Engineer: The target is a MerR family transcriptional regulator from Pseudomonadota: MYIGRIAALTGCTPKAIRLYESLGLLPEPSRRGTYRFYTPHHVDIVRIIRVAQSAGFKLSELGTVTEEKNRQNRFPLELANAGIEAKRLQVQAQIEALKALDGRLIELKRDINVLFAQPPQPACAT

The starting design is a 93-residue minibinder: GGGSNLSKKERKELFKKILKILKKILKSKDRKMSDKNREEIMKILNQYILNPEVIALYFMMFFLIMDSGGAKEINKDDLKAAIKHVEKLIKEQ

Computed backbone of the complex, before any changes:
Amino acid sequence: MYIGRIAALTGCTPKAIRLYESLGLLPEPSRRGTYRFYTPHHVDIVRIIRVAQSAGFKLSELGTVTEEKNRQNRFPLELANAGIEAKRLQVQAQIEALKALDGRLIELKRDINVLFAQPPQPACAT
Amino acid sequence: GGGSNLSKKERKELFKKILKILKKILKSKDRKMSDKNREEIMKILNQYILNPEVIALYFMMFFLIMDSGGAKEINKDDLKAAIKHVEKLIKEQ
Repeated sequence: MYIGRIAALTGCTPKAIRLYESLGLLPEPSRRGTYRFYTPHHVDIVRIIRVAQSAGFKLSELGTVTEEKNRQNRFPLELANAGIEAKRLQVQAQIEALKALDGRLIELKRDINVLFAQPPQPACAT
Repeated sequence: GGGSNLSKKERKELFKKILKILKKILKSKDRKMSDKNREEIMKILNQYILNPEVIALYFMMFFLIMDSGGAKEINKDDLKAAIKHVEKLIKEQ
């Protein structure tokens, strides 16, 4: 299939698919004449890449593990564990930031309700 | 298979299908992921998109099939690790 069809089947842009090729995440497709020709195998790889991104992994992180797997011809468990742990620390930091934001929103709601309270405003609104 | 609301029994049966395929590949002479086997596993996993239980299986499938395309032998230890993980998921249902 050509790039338009694999893009449609996967919900990716042609630009995204070409990026996956350039990063080594997608095997180089065969050619029919001058055009890249993709297989159902390519469709499945693109779908897996999208699942990994939805789980919070960057393409560069996938590329790093993929390169090491290819170099040693086995899954690089220590490298993968280090990447997952780093991602966990990033997520934990984001959770703490969101908790702080929620706390600030609670305070803002209270302040707005004091400041704009109805009925007639007393002189103590300062 | 169905959608994200599969019963525990239905999930267990789907994981057993994956396990059967992986064990068959392990016992095969060439340990290659055929197009048919890849498509069957991916059809099962795609019913669980964004489900935390199967995210590890998606990553494992990526590394089992990335370079194989049917042409490259799967590393035996990686395949055994995938089998062990699926067996764990079946028990946890």

Where do they meet?

Analyst: At a mostly helical target surface that includes H41, D44, I45, I48 and T66, plus loops around L25 and F75. Binder helix 3 supplies much of the interface, helped by helices 2 and 4. All structures and outcomes here are computed, not measured in a laboratory.

Engineer: The first trial is F62Y/M66R/D77E. In binder helix 3, F62 touches target I48 and I49, and M66 touches target L25 and T66. D77, in helix 4, has no stable contact. Keep or toss?

Analyst: Keep; predicted binding improves, so this becomes the baseline. Y62 hydrogen-bonds to the target's T66 and L25 backbone, while R66 bonds to the backbone of G24 and L25. E77 stays unengaged. The new polar groups plausibly satisfy exposed loop backbone, though no change is isolated.

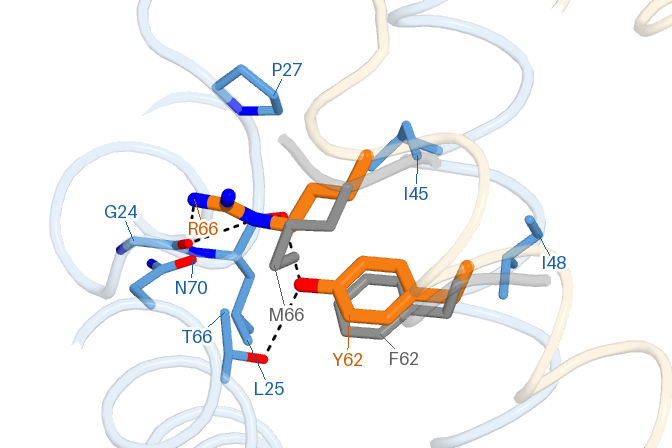
M66R and F62Y, old side chains gray and new orange, with target residues including G24, L25 and T66 in blue. Throughout, dashed lines are the polar contacts of just the one model drawn; the text follows the consensus of the predictions, so the two can differ.

Engineer: Binder M42, in helix 2, rests against target D44 and I48. Would M42Y strengthen the grip?

Analyst: No, it weakens the predicted grip, and M42 stays. No reliable pose emerges; perhaps a rigid ring fits poorly where flexible methionine sits.

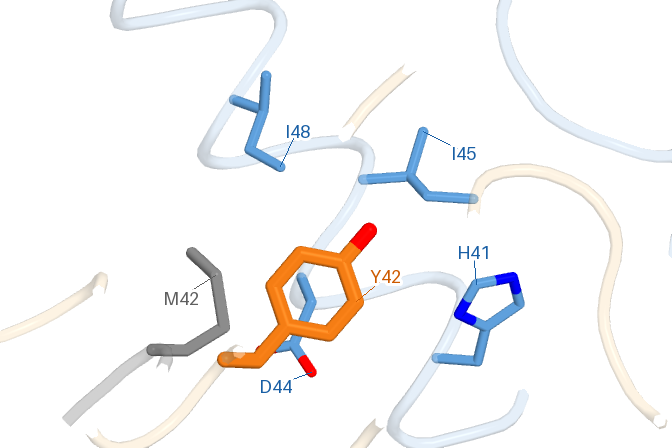
M42Y with target H41, D44, I45 and I48.

Engineer: Binder R38, in helix 2, touches target H41 and salt-bridges to D44. Y58, in helix 3, touches target V51, and R66 holds the target's loop. Is binding lower or higher after R38T/Y58R/R66E?

Analyst: Much lower in the prediction, with no trustworthy placement. Threonine cannot keep the salt bridge, and glutamate cannot donate hydrogen bonds to backbone carbonyls, but any of the changes could contribute.

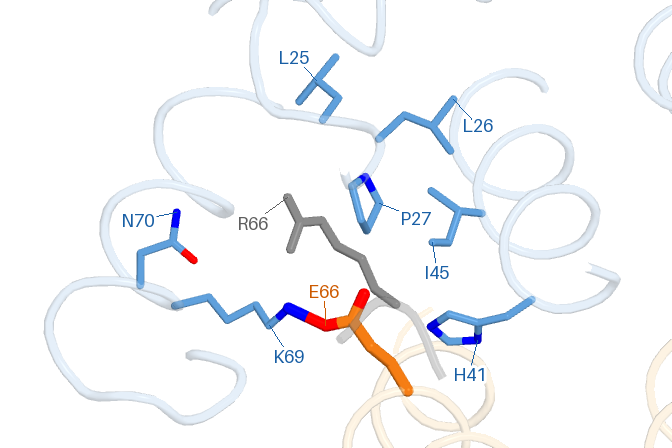
R66E with target residues including L25, P27 and I45.

Engineer: Is binding impaired by R38L/L50R/F59K? Binder R38 pairs with target D44, loop residue L50 grazes target S54, and F59 in helix 3 meets target A52 and F57.

Analyst: Yes, predicted binding is badly impaired, and the pose is uncertain. Losing a charge pair and putting lysine on a nonpolar patch are both plausible costs.

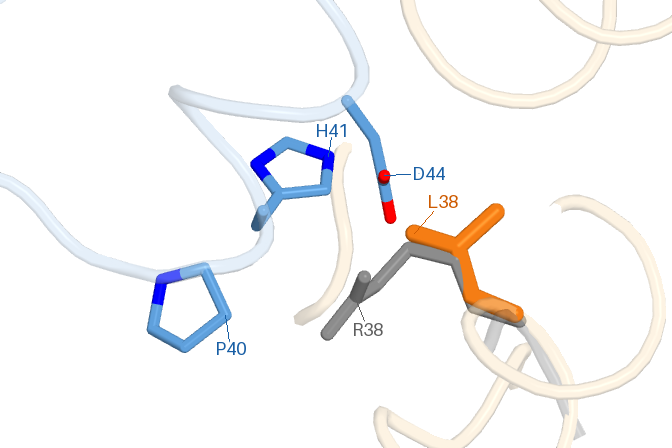
R38L laid onto the earlier pose, with target P40, H41 and D44.

Engineer: Binder S68, in helix 3, only brushes target H41. Does S68A make the binder stickier?

Analyst: No, it is modelled as about equally sticky, so the baseline keeps serine. Alanine brushes H41 too, suggesting that the hydroxyl adds little.

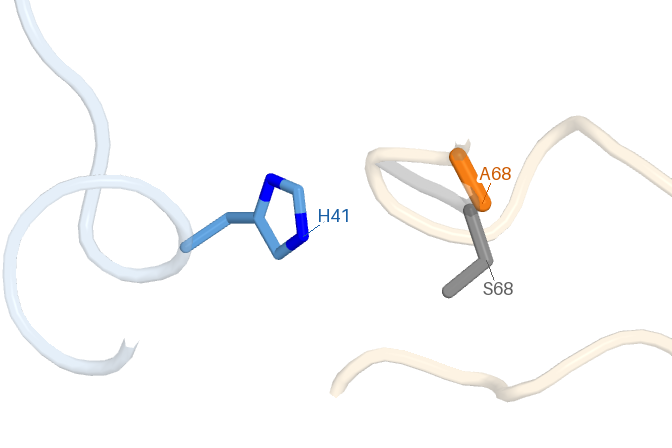
S68A with target H41.

Engineer: Binder L50 skims target S54, Y58 leans on target V51, and G69 in helix 3 just reaches target H41. L50I/Y58R/G69A: keep or toss?

Analyst: Toss; computed binding worsens sharply, leaving no dependable pose. Y58R again appears in a losing set, so charge may be unwelcome beside that valine, though it never comes alone.

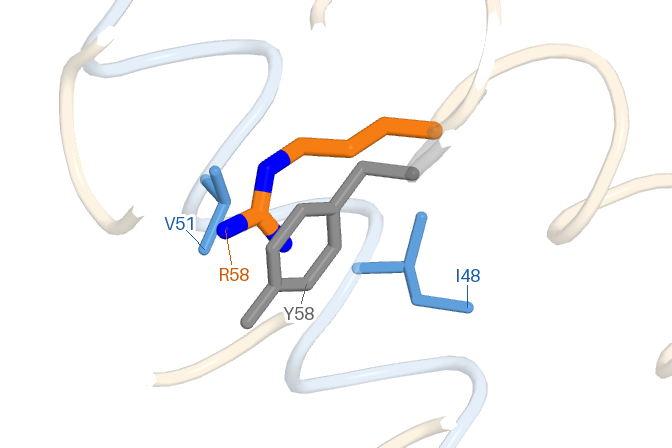
Y58R with target I48 and V51.

Engineer: In binder helix 3, F63 nestles against target V65, T66, K69 and F75. I65 touches target I45 and makes a backbone hydrogen bond to H41, which binder G69 hardly reaches. Would F63W/I65Y/G69T strengthen the grip?

Analyst: No, the predicted grip is far weaker, and the new contacts are unresolved. Larger aromatics may crowd already filled spaces, but threonine's effect cannot be separated from theirs.

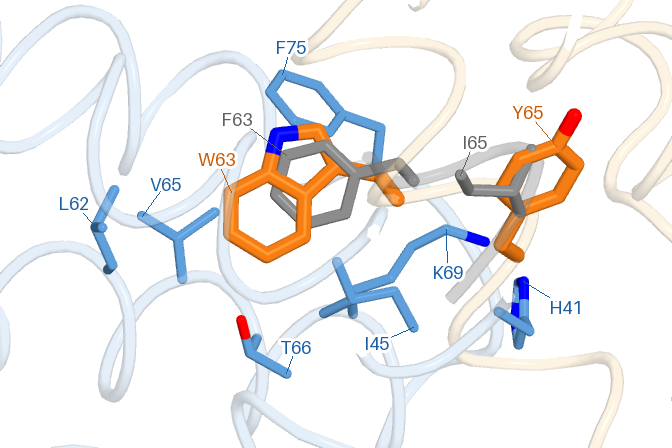
F63W and I65Y with target residues including H41, I45, V65 and F75.

Engineer: Is binding lower or higher after G69L alone, replacing that glycine at the fringe of target H41?

Analyst: Far higher, as predicted, and it joins the baseline. L69 packs against target P27, H41, H42 and I45, apparently filling space that glycine leaves empty. Binder M33 and D35 gain hydrogen bonds to target H41, and R38 reaches target P40. Some contacts go, including binder I65's backbone bond.

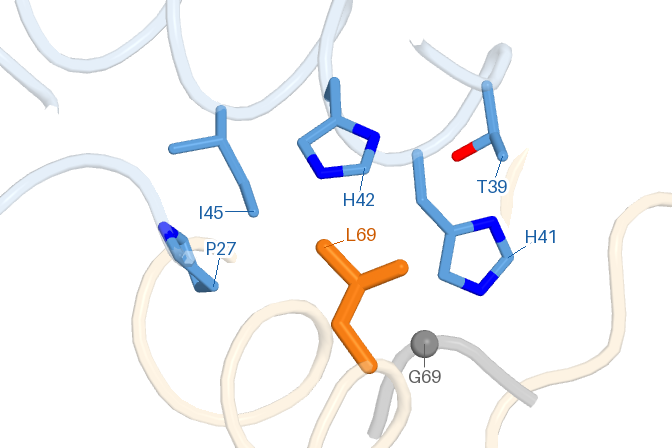
G69L with target P27, T39, H41, H42 and I45.

Engineer: Binder loop residue M33 now has a backbone bond to target H41. F59 touches target I48 and A52, and I65 touches target H41 and I45. Is binding impaired by M33A/F59W/I65L?

Analyst: Yes, severely, by prediction. Without a credible pose the cause is unclear, although tryptophan may be too bulky, or leucine a poor match for isoleucine's space.

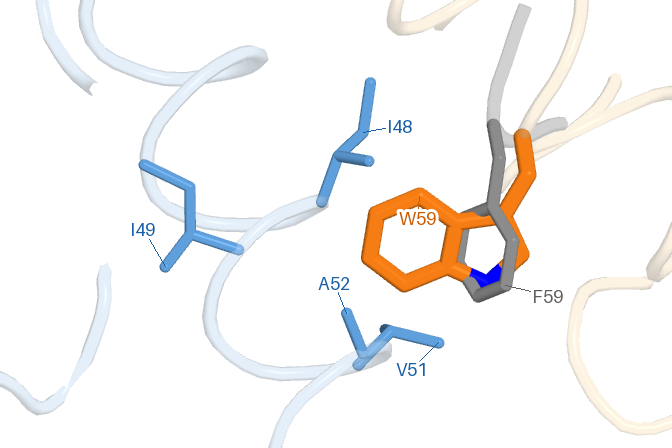
F59W laid onto the earlier pose, with target I48, I49, V51 and A52.

Engineer: Binder D67 in helix 3 and D78 in helix 4 both salt-bridge to target K69. D78 also touches target R74 and bonds to the F75 backbone; L50 has no lasting partner. Does L50M/D67N/D78M make the binder stickier?

Analyst: No, it is expected to be much less sticky, and its placement is unsettled. Neutralizing both aspartates probably deprives target K69 of its charge partners.

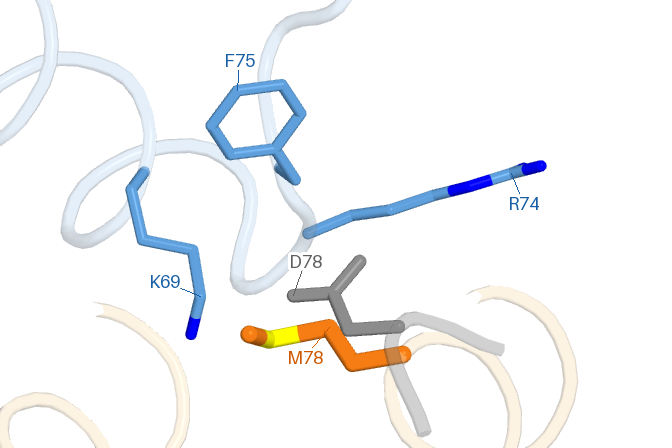
D78M laid onto the earlier pose, with target K69, R74 and F75.

Engineer: Binder S34, in a loop, makes only glancing contact with target H41. S34K: keep or toss?

Analyst: Toss; predicted binding falls steeply, with no convincing pose. Serine's faint contact doesn't explain so large a loss.

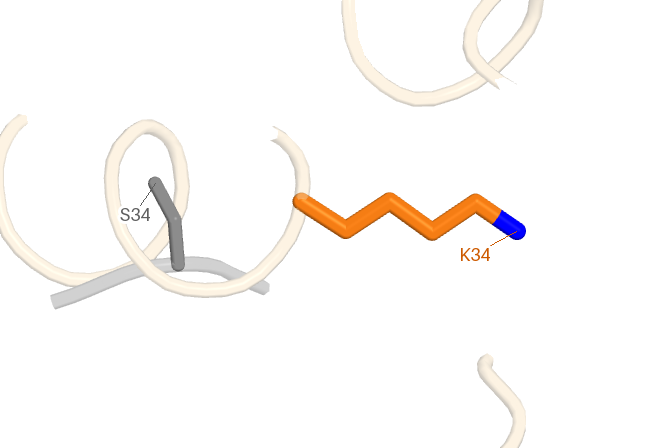
S34K laid onto the earlier pose, with no target residue close enough to draw.

Engineer: Binder loop residue K29 has no regular target contact, Y58 lies against target I48 and V51, and S68 brushes target H41. Would K29P/Y58L/S68A strengthen the grip?

Analyst: Yes, it strengthens predicted binding, and all three enter the baseline. P29 remains unengaged, L58 touches target I48, and A68 still brushes H41. Some contacts disappear, including binder M33's bond, so the contacts don't explain the gain. Proline might stiffen the loop, but that is conjecture.

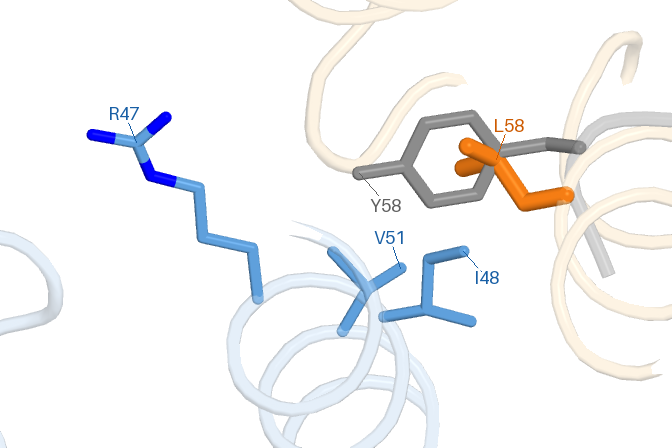
Y58L with target R47, I48 and V51.

Engineer: Binder R66 bonds to the target's G24 and L25 backbone and lies against its P27 and I45. Is binding lower or higher after R66L?

Analyst: Predicted binding is far lower. Leucine keeps the packing but loses the hydrogen bonds, which suggests that arginine's polar tip is what matters.

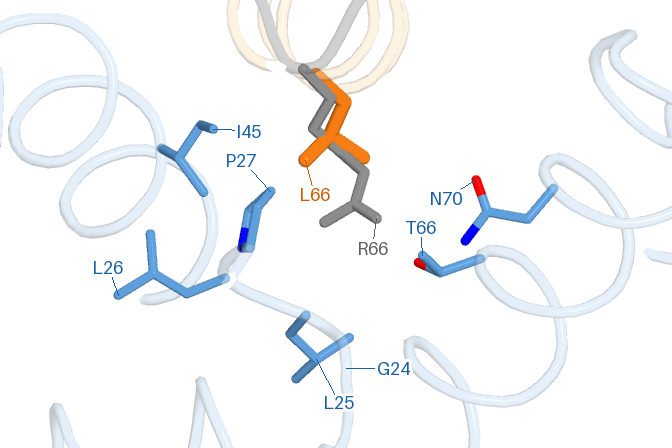
R66L with target residues including G24, L25, P27 and I45.

Engineer: Binder L69 sits among target P27, H41 and H42. Is binding impaired by L69R?

Analyst: Yes, modelled binding is heavily impaired. Arginine merely grazes H41, and binder R38 and L58 lose their packing on target P40 and I48, respectively. New hydrogen bonds elsewhere apparently cannot replace leucine's nonpolar fit.

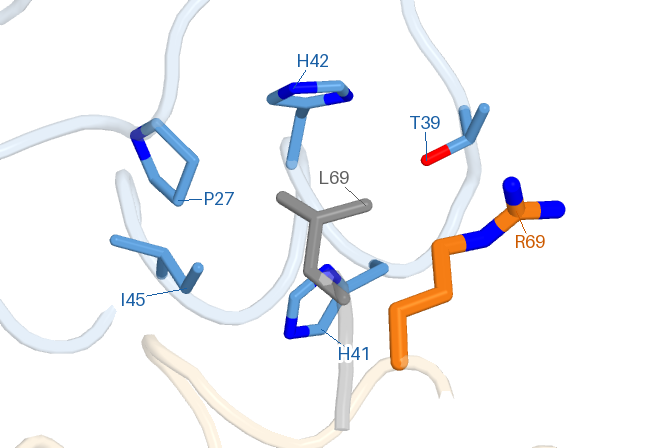
L69R with target P27, T39, H41, H42 and I45.

Engineer: Binder M42 still meets target D44 and I48. Does M42F make the binder stickier?

Analyst: No, far less sticky in the prediction, and no pose is secure. With tyrosine also losing, the aromatic shape looks like the problem, rather than the hydroxyl.

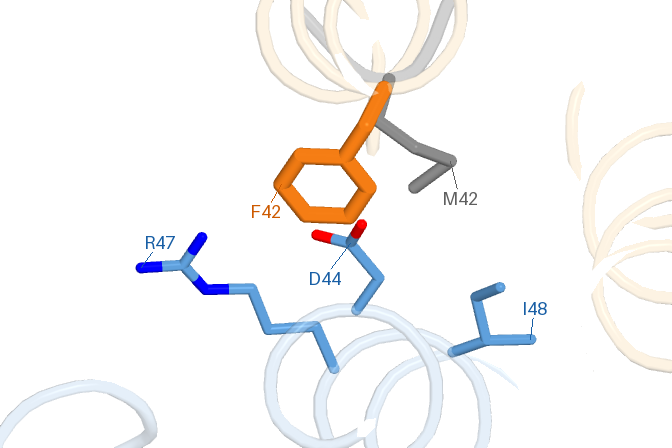
M42F with target D44, R47 and I48.

Engineer: Binder R66 holds the target's loop backbone, A68 skims target H41, and L69 covers target P27, H41 and H42. R66I/A68E/L69D: keep or toss?

Analyst: Toss; predicted binding worsens greatly. I66 keeps the packing without the loop bonds, E68 touches target P27, and D69 has only a backbone bond to target H41. This likely combines the losses seen separately at positions 66 and 69.

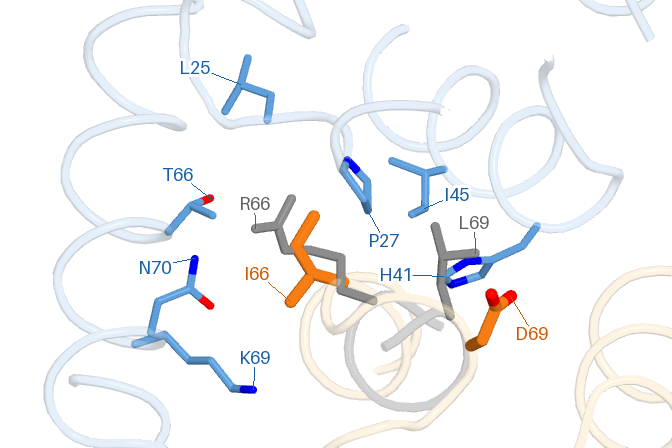
R66I and L69D with target residues including L25, P27, H41 and I45.

Engineer: Which design comes out best?

Analyst: The one carrying K29P/Y58L/F62Y/M66R/S68A/G69L/D77E, which is predicted to bind far better than the start, with a confidently modelled interface: GGGSNLSKKERKELFKKILKILKKILKSPDRKMSDKNREEIMKILNQYILNPEVIALLFMMYFLIRDALGAKEINKEDLKAAIKHVEKLIKEQ

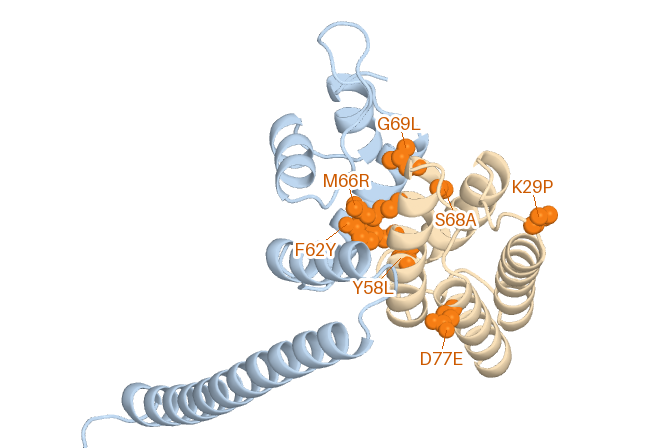
The final complex, target pale blue and binder pale orange, with side chains that differ from the start as orange spheres.

Engineer: So what does this target want from a binder?

Analyst: The predictions most clearly favor leucine at binder position 69, against target P27, H41 and H42; arginine at 66, bonding to the target's G24 and L25 backbone; and flexible methionine at 42. Single changes support each.

With less direct evidence, they favor binder Y62 for both packing and hydrogen bonding, and nonpolar L58, F59, F63 and I65 along helix 3. They also favor complementary charges: binder R38 for target D44, and binder D67 and D78 near target K69 and R74.

They argue against aromatics at binder position 42, lysine at 34, losing the hydrogen-bond donor at 66, and charge at 69. Combined changes also caution against positive charge at 58 or 59 and bulkier rings at 59, 63 or 65.